Scientist: The binder covers a mostly helical surface, with adjoining loops, on an ImpA N-terminal domain-containing protein from Pseudomonas.

The target is: MSEVEGLITRLQQCADGFRLGHDVEAAMTMVQLIEAAQAVIDSAAPEQRQDWEALLGLMFECQQGQNWLALADYLQYECVELLRCVGIR

The starting nanobody is: EVQLVESGGGLVQPGGSLRLSCAASGRTDSIEIMGWFRQAPGQEREFVALIAVSNGKIDYSDSAKGRFTISRDNAKNTVYLQMNSLKPEDTGVYFCAALVNDGLLRTYWGQGTQVTVSS

Numbering runs sequentially along each chain, without an antibody scheme. Where does the nanobody sit?

Colleague: Over the target's stretch from Gly21 to Val31, and around its Phe60, Gln63 and Gln64. Structures and outcomes alike are computed, so each edit's effect is a prediction rather than a measurement.

Scientist: What happens with L50F, A97L and N101L together?

Colleague: That mutant ranks far worse than the start, with no reliable pose. Originally, Leu50 in CDR2 rests against the target's Val24, Glu25 and Met28. In CDR3, Ala97 grazes Met28 and Asn101 hydrogen-bonds to Gln63. Crowding or the lost polar group could be responsible, but the edits can't be separated.

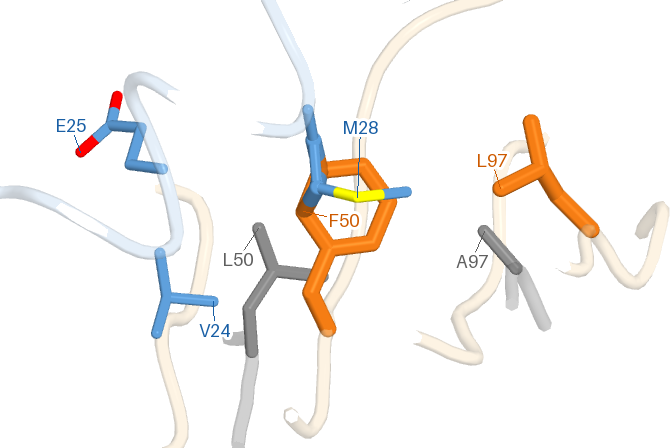
L50F and A97L are shown by the target's Val24, Glu25 and Met28, with old side chains gray, new ones orange and target residues blue. Throughout, dashed lines are the polar contacts of just the one model drawn; the text follows the consensus of the predictions, so the two can differ.

Scientist: And L104F, in CDR3?

Colleague: It ranks about the same, so the start remains the current lead. Either side chain only brushes the target's Phe60, and the binder's Asn101 loses its hydrogen bond to Gln63 at no evident cost.

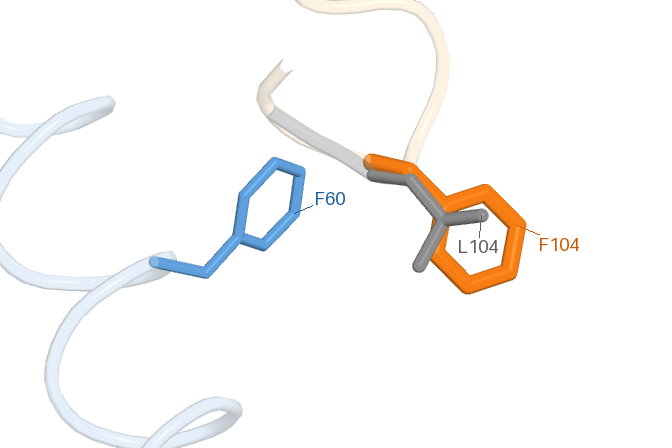
L104F is shown beside the target's Phe60.

Scientist: How about E32L, L99R and L105R?

Colleague: Far worse, and the binder can't be placed with confidence. Glu32 in CDR1 gives up its hydrogen bond to the target's Gln63. The CDR3 leucines, which cover Met28, Val31 and Phe60, become charged. Burying charge there is plausibly costly, though no edit is isolated.

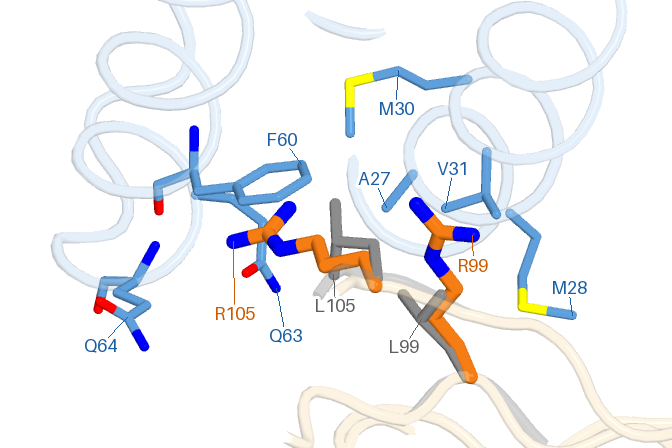
L105R and L99R are overlaid on the earlier pose, near the target's Met28, Val31 and Phe60.

Scientist: What does T107I do?

Colleague: It ranks better and becomes the current lead. Thr107 in CDR3 only skims the target's Met28, Val31 and Glu35, whereas isoleucine packs against Met28, Val31 and Gln32. Trading a hydroxyl for more hydrocarbon probably suits this greasy helix face.

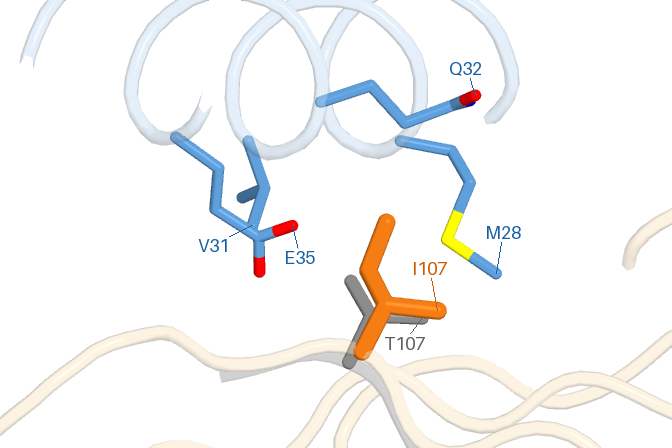
T107I is shown with the target's Met28, Val31, Gln32 and Glu35.

Scientist: Suppose we add S54D, D59E and L104Y.

Colleague: The mutant ranks better, and all these edits carry forward. In CDR2, position 54 still just grazes the target's Gln66. Glu59 keeps aspartate's hydrogen bonds to the backbone of Val24 and Glu25 and adds Asp23's backbone, despite nearby negative charges. Tyr104 settles against Phe60, where leucine has no steady contact. The credit can't be divided.

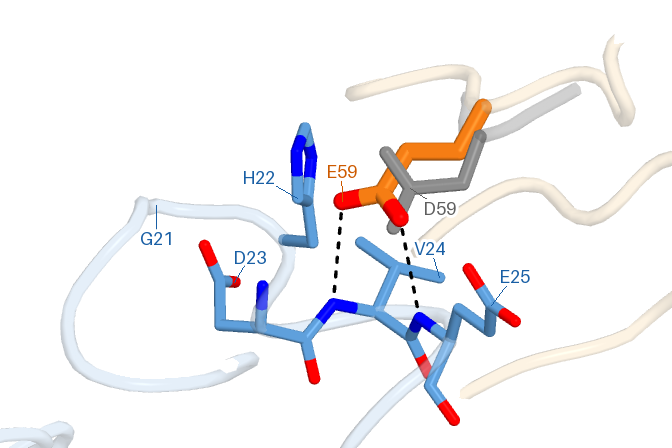
D59E is shown against the target's Gly21 to Glu25.

Scientist: What about D102L?

Colleague: This ranks better too, giving a new current lead. Neither side chain at this CDR3 position touches the target steadily, and the binder's Tyr104 loses its packing on Phe60. The contacts don't explain the gain.

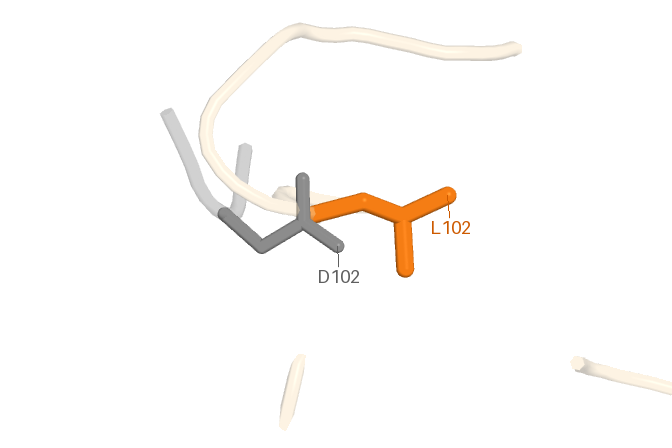
D102L is shown with no target residue close enough to draw.

Scientist: And L50T?

Colleague: It ranks far worse than the current lead, with no dependable pose. Threonine is shorter and more polar, so it probably can't replace leucine's cover over the target's Val24, Glu25 and Met28.

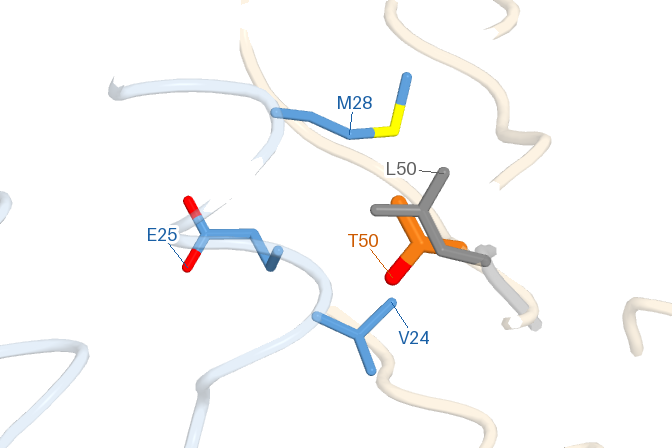
L50T is shown with the target's Val24, Glu25 and Met28.

Scientist: How does I107W fare?

Colleague: Far worse, and the placement becomes uncertain. Isoleucine fits against the target's Met28, Val31 and Gln32. Tryptophan is also hydrophobic, but its broad, rigid rings may need more room than exists there.

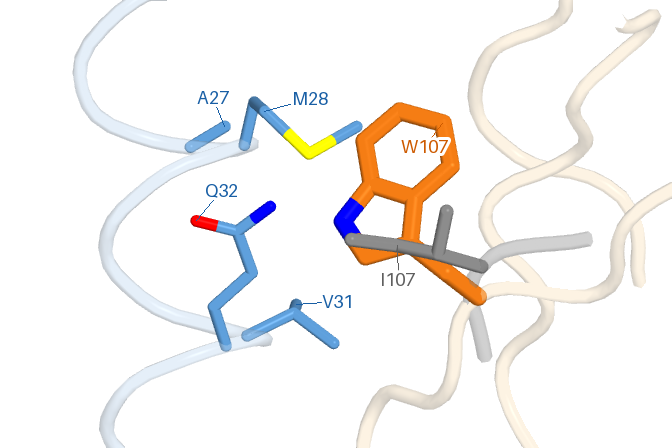
I107W is shown by the target's Ala27, Met28, Val31 and Gln32.

Scientist: What about A52G, in CDR2?

Colleague: The mutant ranks worse. Both residues make only glancing contact with the target's Val24, so contacts say little. Glycine might loosen the loop.

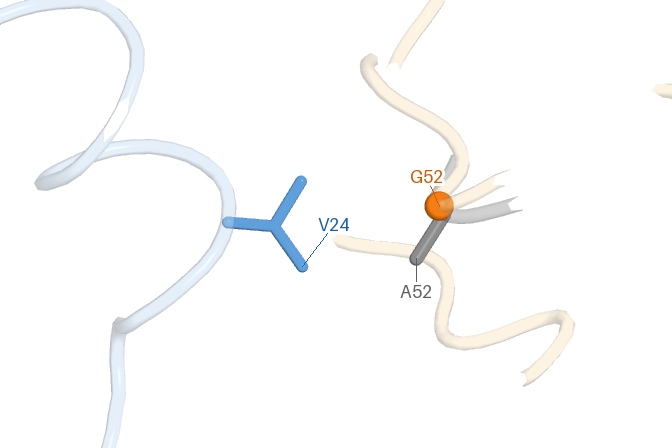
A52G is shown near the target's Val24.

Scientist: And E59H?

Colleague: That ranks far worse, leaving no trustworthy pose. Glu59 lies against the target's His22 and Val24 and hydrogen-bonds to the backbone from Asp23 to Glu25. A carboxylate can accept bonds from neighboring backbone NH groups at once. Histidine probably can't match that, even though it removes the like charge beside Asp23.

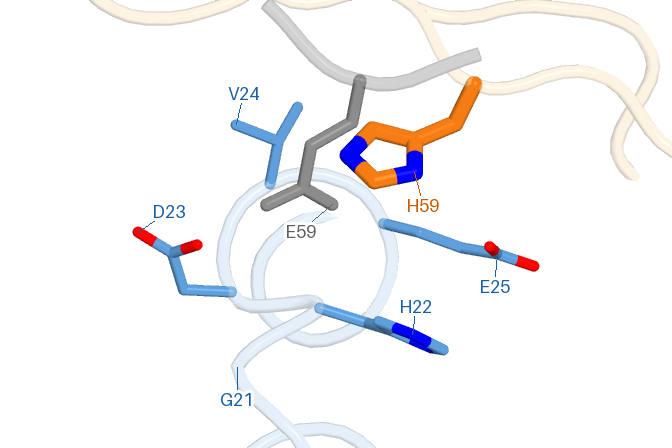
E59H is shown against the target's Gly21 to Glu25.

Scientist: What comes of N101R?

Colleague: It ranks worse. In the current lead, Asn101 leans on the target's Phe60 and hydrogen-bonds to Gln64. Arginine instead bonds to Phe60's backbone and Gln63 while packing on Gln64, and the binder's Tyr104 regains Phe60. New contacts don't guarantee a gain, and a small neutral side chain may simply fit better.

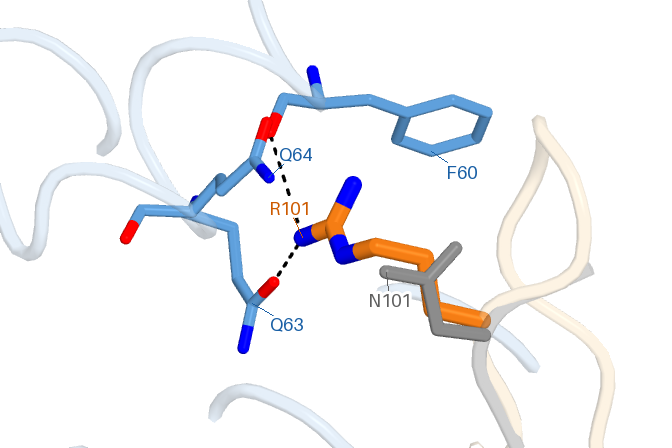
N101R is shown with the target's Phe60, Gln63 and Gln64.

Scientist: And the opposite charge, N101E?

Colleague: Also worse. Glutamate rests on the target's Phe60 and Gln64 but lacks asparagine's hydrogen bond to Gln64. Both charged replacements lose that bond, suggesting that the short amide suits this spot.

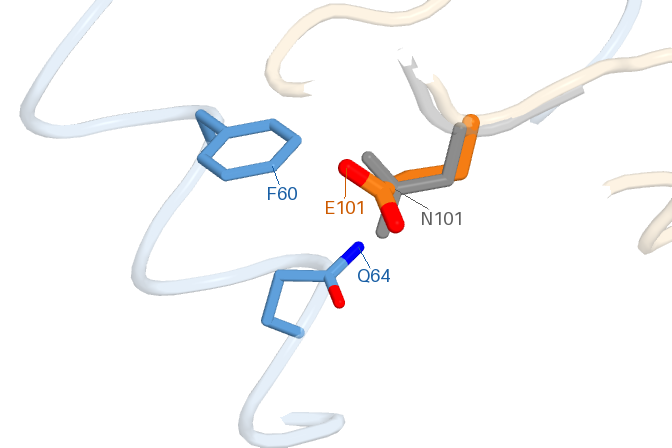
N101E is shown with the target's Phe60 and Gln64.

Scientist: Where does L105V land?

Colleague: It ranks far worse. Leu105 spans the target's Val31, Phe60 and Gln63. Valine keeps Val31 and Phe60 but misses Gln63, while the binder's Leu99 picks up Ala27. Leucine's extra reach seems to matter, although the drop is large for so modest a change in contacts.

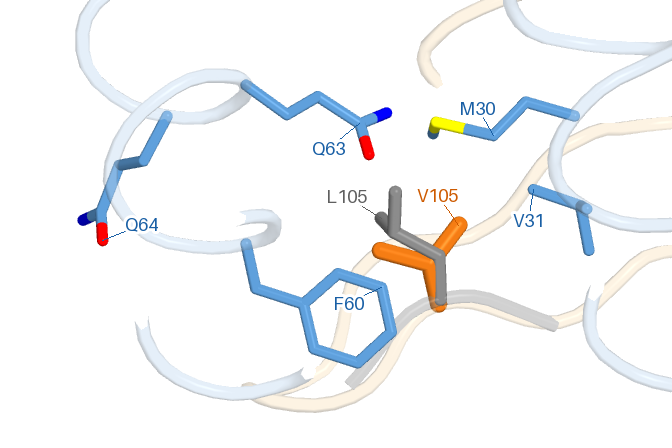
L105V is shown by the target's Val31, Phe60 and Gln63.

Scientist: How about I107Q?

Colleague: The ranking gets worse. Glutamine still touches the target's Met28 and Val31 and adds a hydrogen bond to Met28's backbone, but loses Gln32. The binder's Leu99 again gains Ala27. Taken with threonine and tryptophan, this suggests position 107 prefers a medium-sized nonpolar side chain.

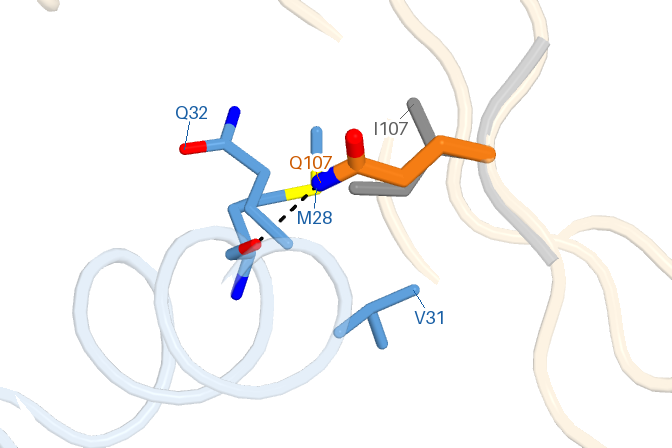
I107Q is shown with the target's Met28, Val31 and Gln32.

Scientist: What does L50I do?

Colleague: It ranks far worse, with no convincing pose. Isoleucine matches leucine's size and greasiness but branches nearer the backbone, as threonine does. The fit against the target's Val24, Glu25 and Met28 therefore seems to depend on shape.

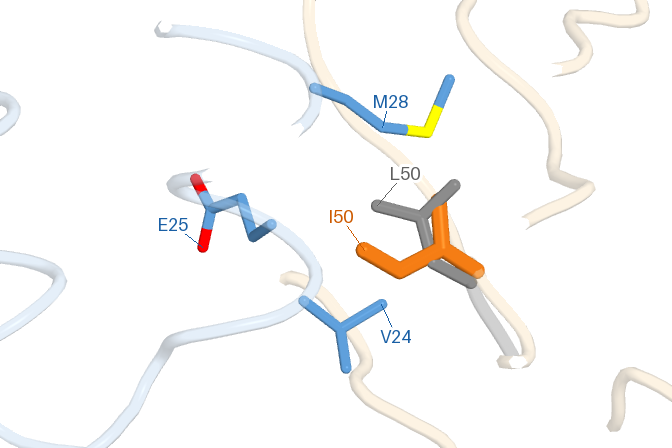
L50I is shown with the target's Val24, Glu25 and Met28.

Scientist: And K57L, in CDR2?

Colleague: That mutant ranks far worse. Lys57 forms a salt bridge with the target's Asp23, hydrogen-bonds to Gly21's backbone and lies against Val24. Leucine keeps only the Val24 contact, so the charged tip is probably what counts.

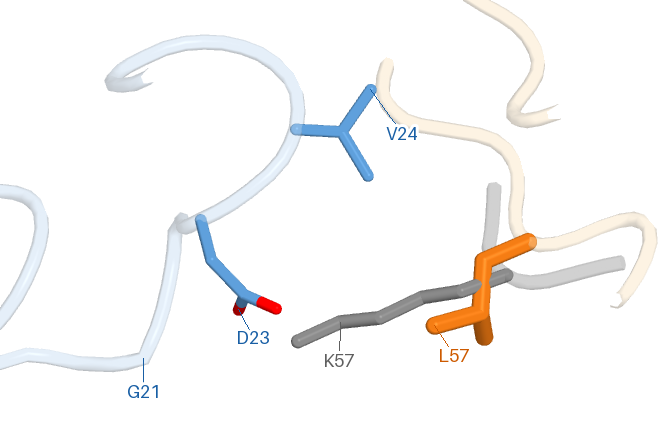
K57L is shown with the target's Gly21, Asp23 and Val24.

Scientist: What about K57R, A97W and L99A together?

Colleague: Far worse, and no pose is reliable. Arginine keeps the charge that pairs with the target's Asp23 but changes its geometry. Tryptophan adds bulk where Ala97 grazes Met28, and alanine strips Leu99's cover from Met28 and Val31. Any of these could be responsible.

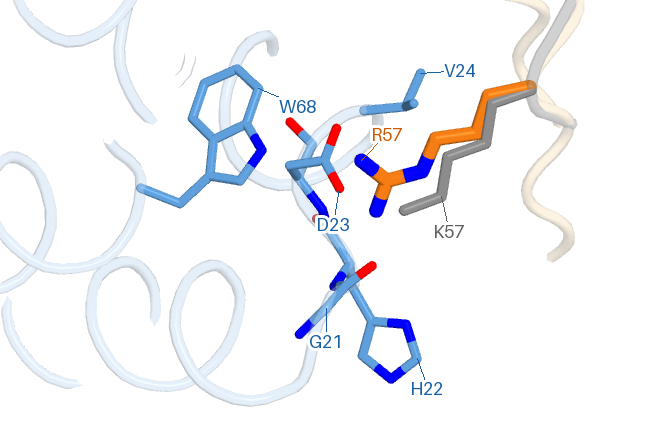
K57R is overlaid on the earlier pose, near the target's Gly21 to Val24 and Trp68.

Scientist: And G103T, in CDR3?

Colleague: It ranks worse. Gly103 brushes the target's Phe60, while threonine has no steady contact. The loop may need a bend that glycine makes more easily.

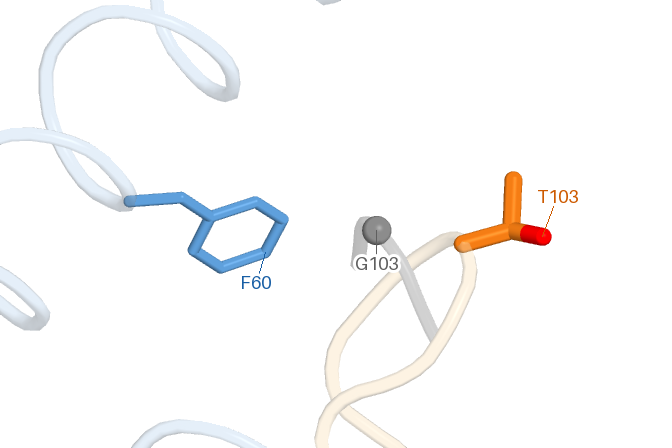
G103T is shown near the target's Phe60.

Scientist: What happens with D54M?

Colleague: The ranking is essentially unchanged, and the current lead stands. By now Asp54 hydrogen-bonds to the target's Gln66, whereas methionine makes no lasting contact. That bond appears dispensable.

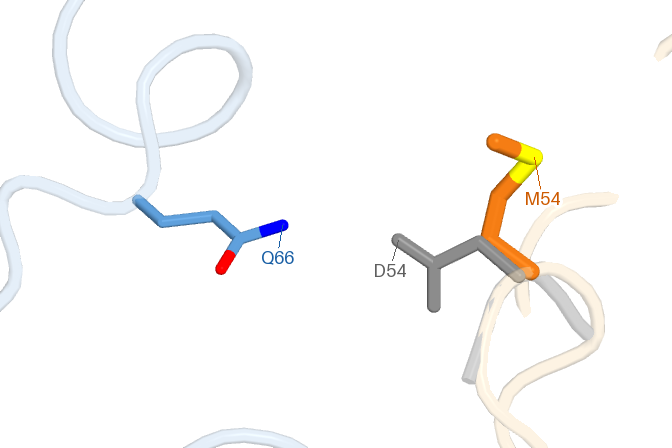
D54M is shown near the target's Gln66.

Scientist: So which design is best overall?

Colleague: The one carrying T107I, S54D, D59E, L104Y and D102L. It ranks far better than the start, and its predicted interface is confident.

Its sequence is: EVQLVESGGGLVQPGGSLRLSCAASGRTDSIEIMGWFRQAPGQEREFVALIAVDNGKIEYSDSAKGRFTISRDNAKNTVYLQMNSLKPEDTGVYFCAALVNLGYLRIYWGQGTQVTVSS

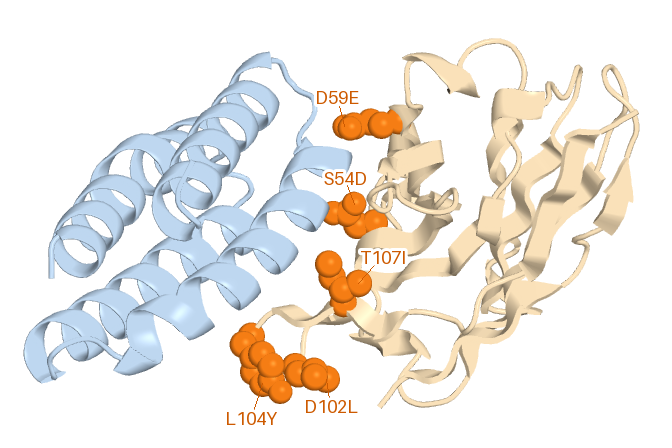
The final complex is shown with the target pale blue, the binder pale orange and side chains that differ from the start as orange spheres.

Scientist: What does this target want from a binder?

Colleague: The predictions favor closely fitted nonpolar cover over the target's Val24, Met28, Val31 and Phe60. On the binder, that means leucine at 50 and 105 and isoleucine at 107. Ile33, Leu99 and the framework's Phe37 and Phe47 add packing, though none is changed on its own.

Around that patch, they favor Lys57 for the target's Asp23, a carboxylate at 59 for the backbone from Asp23 to Glu25, and Asn101 for Gln64. They also prefer the binder's Ala52, Gly103 and Leu102, for less clear reasons, while positions 54 and 104 look more forgiving.

They argue against branching near the backbone at 50, shortening 105, great bulk or polarity at 107, long charged side chains at 101, and removing the charge at 57 or 59.